# Nanobody substitutions against damage-inducible protein DinI

The target was damage-inducible protein DinI: MRIEICIAKEKMTKMPTGAVDALKEELTRRISKRYDDVEVIVKSASNDGLTILRAVDKESAQEFVQETLQNVWETADDWFIH

Starting nanobody, numbered sequentially along the chain: QVQLVESGGGLVQAGGSLRLSCAASGSIDFVIFMGWYRQAPGKQRELVAAINDFVTPSYADSVKGRFTISRDNAKNTVYLQMNSLKPGDTAVYYCNLKGLDGGRYRNYWGQGTQVTVSS

A model of the two together, with the target as the first chain:
Amino acid sequence: MRIEICIAKEKMTKMPTGAVDALKEELTRRISKRYDDVEVIVKSASNDGLTILRAVDKESAQEFVQETLQNVWETADDWFIH
Amino acid sequence: QVQLVESGGGLVQAGGSLRLSCAASGSIDFVIFMGWYRQAPGKQRELVAAINDFVTPSYADSVKGRFTISRDNAKNTVYLQMNSLKPGDTAVYYCNLKGLDGGRYRNYWGQGTQVTVSS
């Protein structure tokens, strides 16, 4: 399973050093509890977005990843640097 | 600095509707998360609805189908439309904003607005 998180360019330039890696690690840890071979990619783009590729059950995977990412953002106090 | 100002609370009869607003004043580099929480007397604060730029809005099970969160990005304002209100929705409602400001993570809370639903 491959998860691509697109962050708008103007936001990406304002990300603190290490924040992208922290996001990748936190999301990978949570999703790997349910799915094998998880790859999280964070990239700069024109708009914010979330894309899920190579999922066996695309609807369930999309629902789980969306809920997980929302929860990751909600709990940013716990893992976001600075 | 960002300040969050909630409005739209009040007293309403069961079955009624209210629309809460949360306006962010000041500048912020970008918003990661905006949410509405509520706290009833003697209970812990709970997340009611949340919105961000990456995924569809989420809701607590107790409010699904009745509440709708929305955002006006031009005004940095988030709304909570509350329909079919029940006495159990009585609580202080708080706006929360998590974001980056000056390259640093910030977590902002509003003062809260009282919602009271009478039977």

All structures and binding effects here came from computation rather than measurement.

## 1. Thr56Pro

Thr56Pro, in CDR2, was predicted to be advantageous. Threonine had only grazed the target's Gln66 and Gln70, whereas proline settled against Gln66. Its ring restricts the backbone, which may have steadied the loop beside this helix. The candidate became the template, the design on which further substitutions were made.

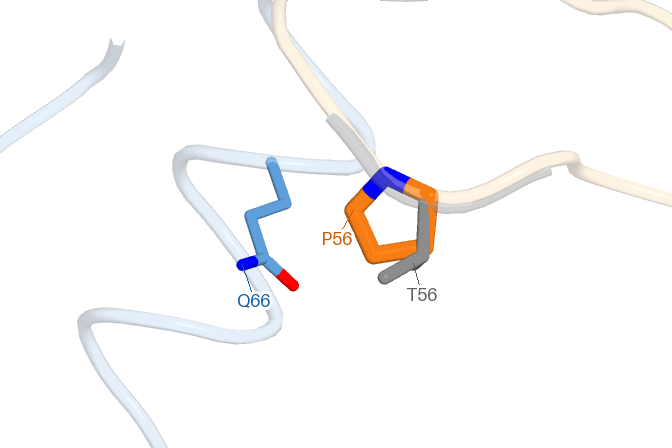
Thr56Pro beside Gln66, with the old side chain in gray, the new one in orange and target residues in blue. In every panel, a dashed line is a polar contact in that particular model; a bond that most other predictions lack is treated as absent in the text.

## 2. Lys98Met

In CDR3, Lys98Met was predicted to be damaging. Lysine had rested against the target's Glu74, while methionine merely brushed Trp73 and Ala76. The nanobody's Leu47 also lost Glu74, and its Asp29 lost a salt bridge to the target's Lys14. A positive charge probably suited this acidic stretch better than a neutral chain.

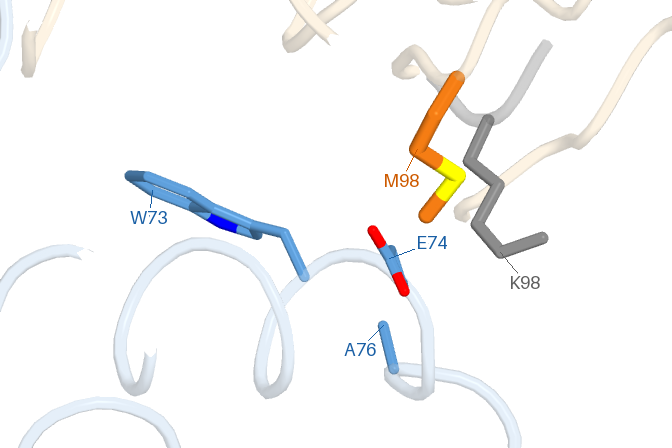
Lys98Met with the target's Trp73, Glu74 and Ala76.

## 3. Tyr105Asn

The prediction for Tyr105Asn, also in CDR3, was severely damaging. Tyrosine had lain against the target's Ala76, Asp77 and Phe80 and hydrogen-bonded to Asp77. The asparagine candidate could not be placed reliably, so its contacts were unknown. Losing the broad aromatic surface was a plausible cause.

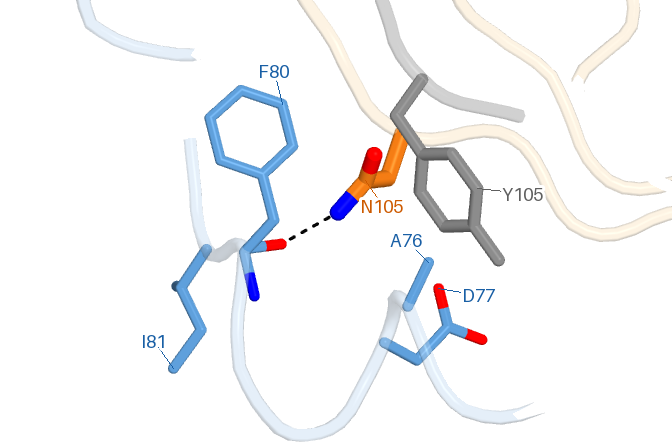
Tyr105Asn with the target's Ala76, Asp77, Phe80 and Ile81.

## 4. Phe30Asn

Phe30Asn in CDR1 came out as damaging in the prediction. Asparagine kept phenylalanine's contact with the target's Lys11 and added a hydrogen bond to its backbone, but the nanobody's Ile32 lost touch with the target's Phe80. A nonpolar group may have been the better partner for lysine's hydrocarbon stem, despite the extra bond.

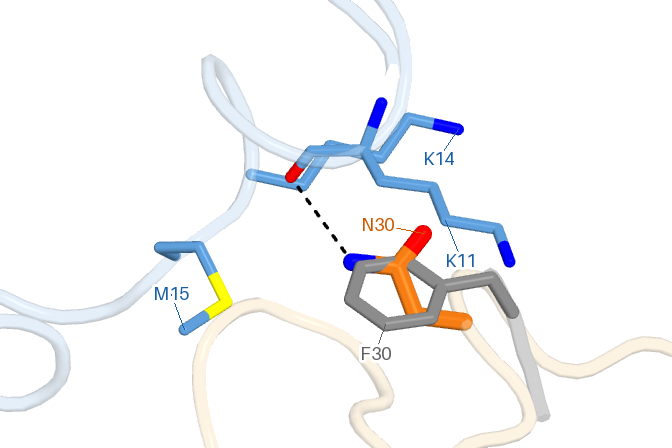
Phe30Asn with the target's Lys11, Lys14 and Met15.

## 5. Tyr105Phe

Tyr105Phe was predicted to be tolerated, with no clear gain or loss. Phenylalanine gave up the hydrogen bond to the target's Asp77 but still covered Ala76, Asp77 and Phe80. Taken with the asparagine result, this suggested that the ring mattered more than the hydroxyl. The template kept tyrosine.

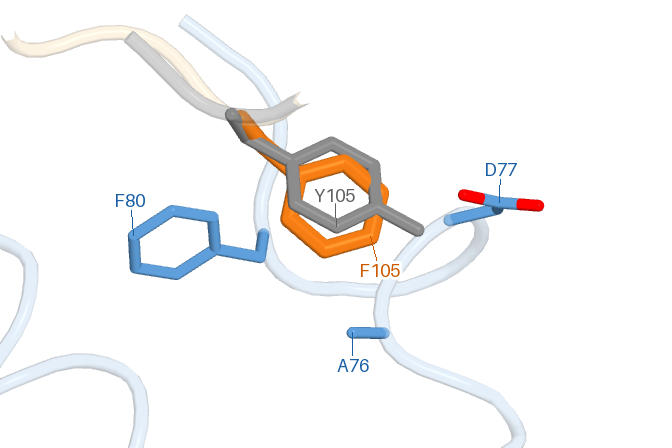
Tyr105Phe with the target's Ala76, Asp77 and Phe80.

## 6. Val55Leu

Adding one carbon in CDR2 with Val55Leu was predicted to be highly damaging. Leucine met the same target residues as valine: Gln66, Leu69 and Gln70. However, the nanobody's Ala50 came away from Gln70, Pro56 left Gln66, and the Asp29 salt bridge disappeared. The longer side chain may have propped its neighbors off the helix.

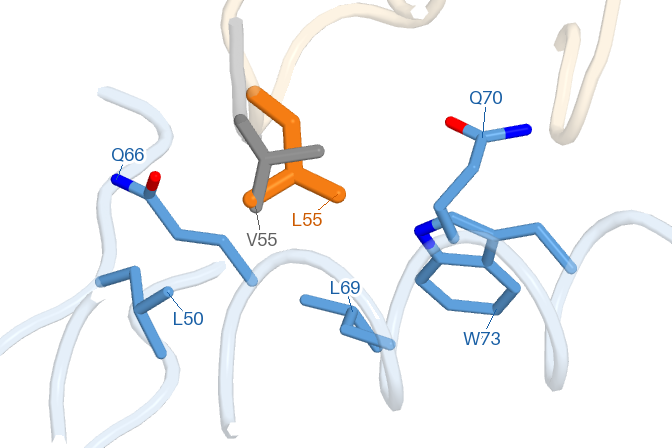
Val55Leu with the target's Leu50, Gln66, Leu69, Gln70 and Trp73.

## 7. Val55Thr

At the same position, Val55Thr was predicted to be advantageous. Threonine stayed against the target's Gln66 and Leu69 and let go of Gln70, while the nanobody's Phe54 gained contact with Leu69. Unlike leucine, threonine retains valine's compact, beta-branched shape. Its hydroxyl may have suited the partly polar surroundings, although no new hydrogen bond to the target appeared. The template now carried Thr56Pro + Val55Thr.

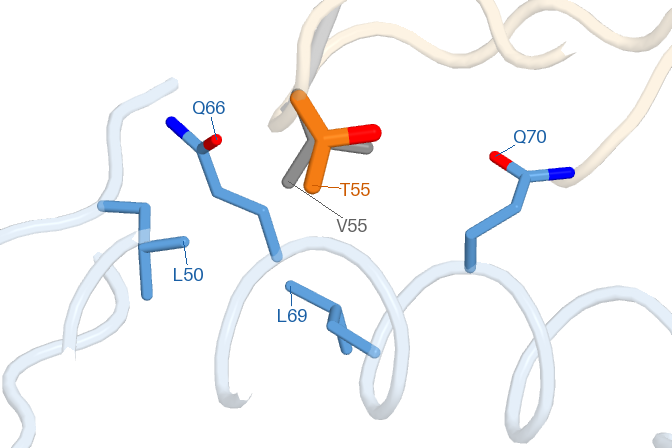
Val55Thr with the target's Leu50, Gln66, Leu69 and Gln70.

## 8. Phe30Val

Phe30Val made little difference and was predicted to be tolerated. In this template phenylalanine touched the target's Lys11 and Met15, whereas valine touched Lys11 and Lys14. Since asparagine had fared worse, the position seemed to prefer nonpolar character without needing a ring. Phenylalanine stayed.

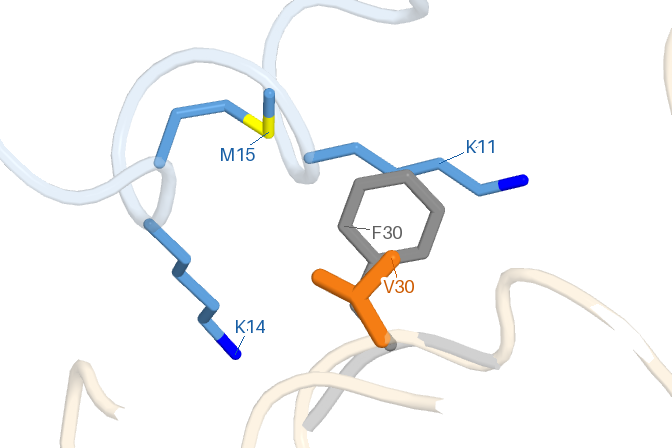
Phe30Val with the target's Lys11, Lys14 and Met15.

## 9. Arg104Glu

The CDR3 charge reversal Arg104Glu was predicted to be tolerated, leaving the candidate level with the template. Neither side chain made lasting contact with DinI, which probably explained the indifference to charge. The substitution was not carried forward.

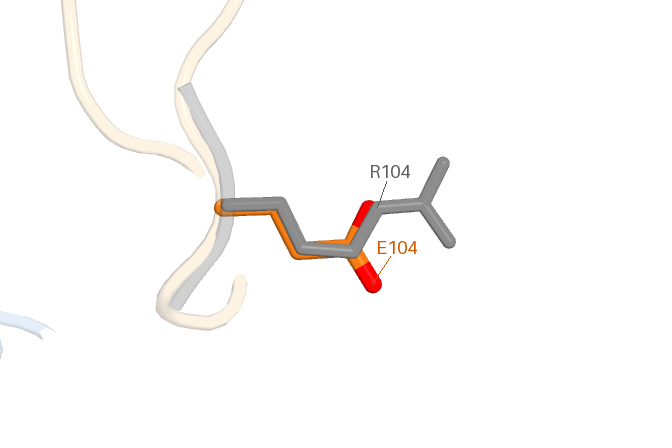
Arg104Glu, with no target residue near enough to be drawn.

## 10. Asn107Tyr

For Asn107Tyr in CDR3, the predicted effect was strongly damaging. Asparagine had nestled against the target's Asp77 and hydrogen-bonded to it, but tyrosine made only glancing contact. New hydrogen bonds from the nanobody's Tyr37 and Lys98 to the target's Glu74 did not compensate. A short amide apparently fitted beside Asp77 in a way the bulky ring could not.

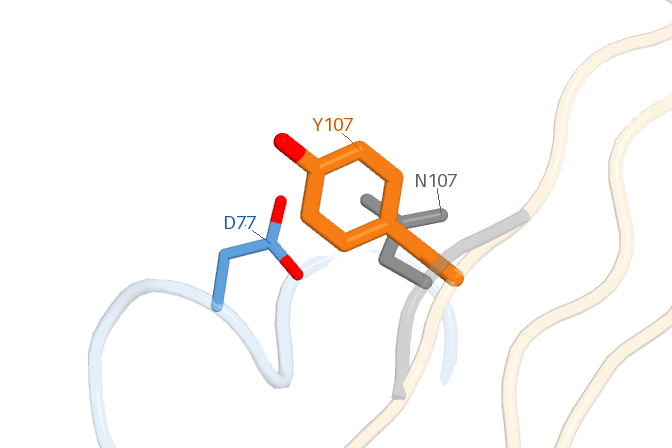
Asn107Tyr with the target's Asp77.

## 11. Asn52Ser

Asn52Ser, in CDR2, was predicted to be very damaging. Serine preserved both the hydrogen bond to the target's Gln70 and the contact with Trp73, so the direct contacts did not explain the drop. Elsewhere, the nanobody's Asp29 lost its salt bridge and Asp53 left the target's Asp48, possibly reflecting a shift in the loops.

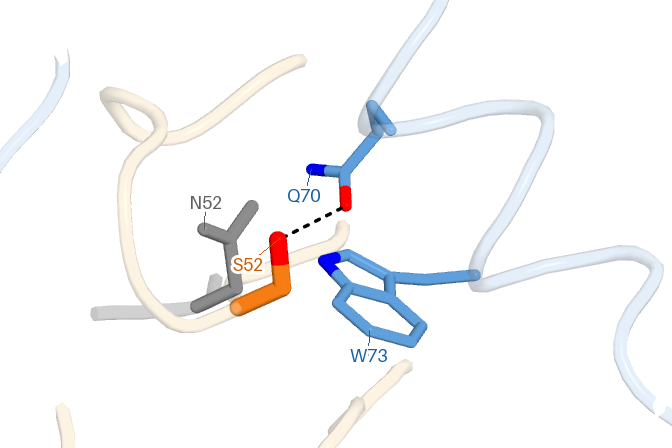
Asn52Ser with the target's Gln70 and Trp73.

## 12. Asn52Thr

A heavily damaging effect was predicted for Asn52Thr. Threonine still touched the target's Trp73 but made no hydrogen bond to Gln70, and the nanobody's Ile32 lost the target's Phe80. The missing bond was unlikely to be the whole explanation, because serine had kept it and also fared badly.

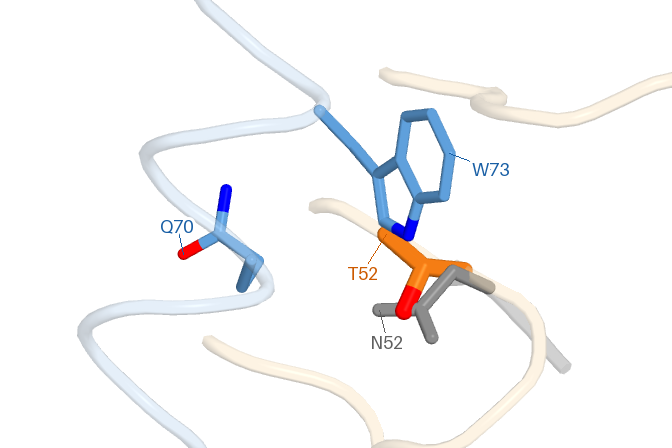
Asn52Thr with the target's Gln70 and Trp73.

## 13. Phe33Lys

The CDR1 substitution Phe33Lys was predicted to be severely damaging. Phenylalanine had spanned the target's Gln70, Trp73 and Glu74, and with lysine no dependable binding arrangement emerged. A flexible, charged chain was presumably a poor replacement for a flat ring against Trp73, even with acidic Glu74 nearby.

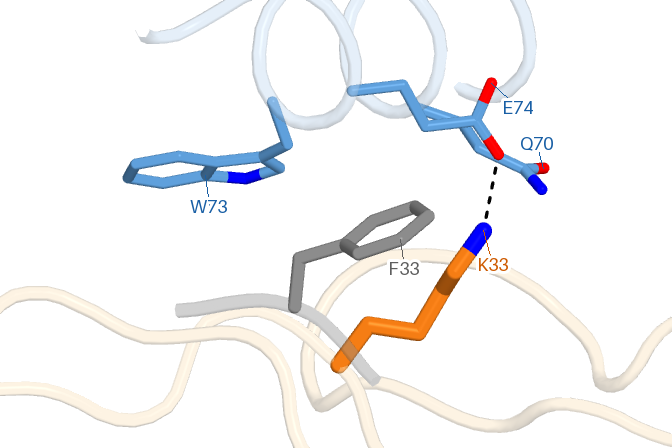
Phe33Lys with the target's Gln70, Trp73 and Glu74.

## 14. Leu100Asp

With Leu100Asp in CDR3, the prediction was again strongly damaging. Leucine had engaged a hydrophobic patch formed by the target's Met15, Pro16 and Phe80, of which aspartate reached only Pro16. The candidate likely paid both for the lost nonpolar contact and for putting a charge against a greasy surface.

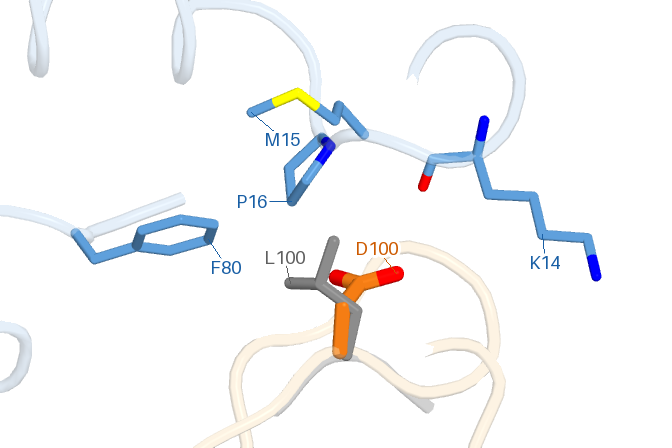
Leu100Asp with the target's Lys14, Met15, Pro16 and Phe80.

## 15. Asn52Met

Asn52Met was predicted to be highly damaging. Methionine lay against the target's Gln70 and Trp73 without the hydrogen bond, and the nanobody's Asp29, Ile32 and Asp53 each lost an interaction. With smaller, branched and longer replacements all faring poorly, asparagine's particular length and amide geometry seemed important, perhaps for shaping CDR2.

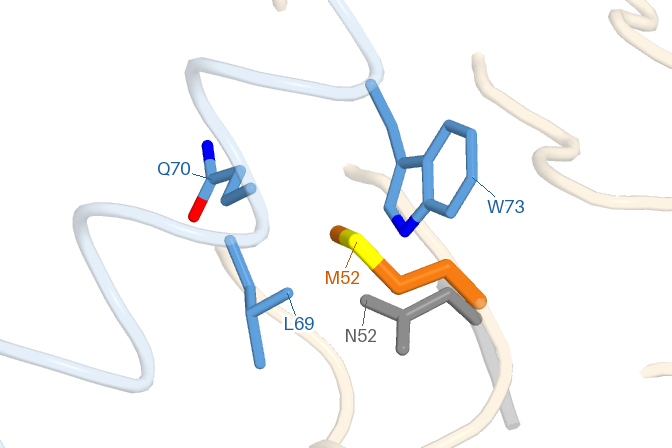
Asn52Met with the target's Leu69, Gln70 and Trp73.

## 16. Phe54Trp

Enlarging the CDR2 ring through Phe54Trp was predicted to be advantageous. Phenylalanine had contacted the target's Ile5, Ile7, Asp48, Leu69 and Trp73. Tryptophan gave up the isoleucines, kept the rest, added Gly49 and hydrogen-bonded to the backbone of Cys6. Its indole NH, a donor that phenylalanine lacks, probably let it anchor to the strand while the rings stayed against the helix. This candidate became the template.

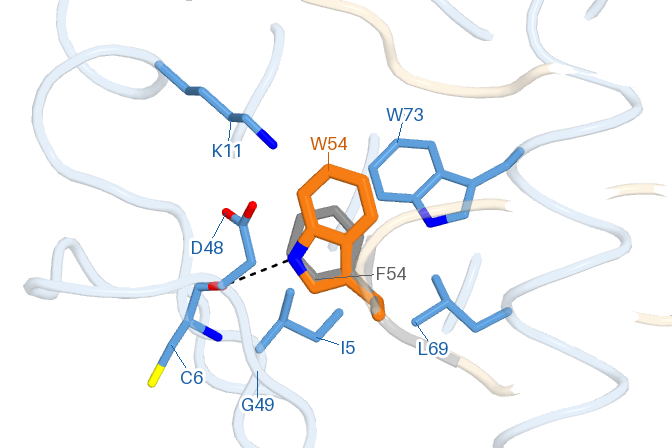
Phe54Trp with the target's Ile5, Cys6, Lys11, Asp48, Gly49, Leu69 and Trp73.

## What DinI wants from a binder

The best design combined Phe54Trp + Val55Thr + Thr56Pro. It was predicted to be far better than the starting nanobody, with a confidently modelled interface.

Final sequence: QVQLVESGGGLVQAGGSLRLSCAASGSIDFVIFMGWYRQAPGKQRELVAAINDWTPPSYADSVKGRFTISRDNAKNTVYLQMNSLKPGDTAVYYCNLKGLDGGRYRNYWGQGTQVTVSS

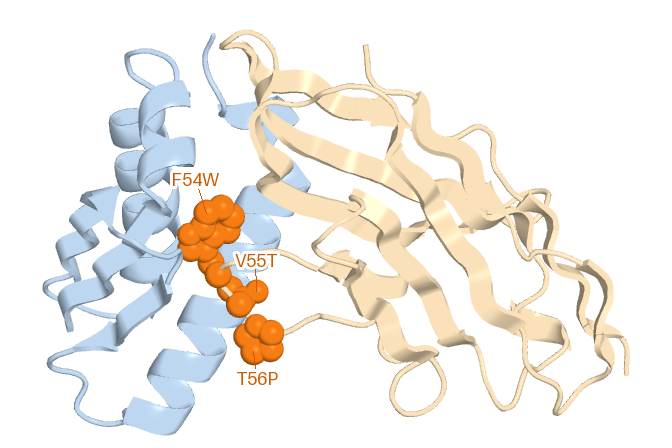
The final complex, with DinI in pale blue, the nanobody in pale orange and the substituted side chains as orange spheres.

The predictions favored aromatic and nonpolar side chains around the target's Trp73 and Phe80. On the nanobody, that meant Phe33 against Trp73, Leu100 on the Met15, Pro16 and Phe80 patch, and tyrosine or phenylalanine at 105. In CDR2, where all the gains arose, they favored tryptophan at 54 reaching the target's Cys6 backbone, compact threonine at 55 and proline at 56.

The preferred polar residues were specific: the nanobody's Asn52 at the target's Gln70, Asn107 at Asp77 and Lys98 beside Glu74. There was more freedom at position 30, which accepted a smaller nonpolar residue, and at 104, which accepted either charge.

The predictions argued against introducing charge at 33 or 100, small polar amides at 30 or 105, extra bulk at 55 or 107, and replacing Asn52 or Lys98. An added hydrogen bond did not by itself guarantee better predicted binding, and similar direct contacts could conceal a much poorer fit.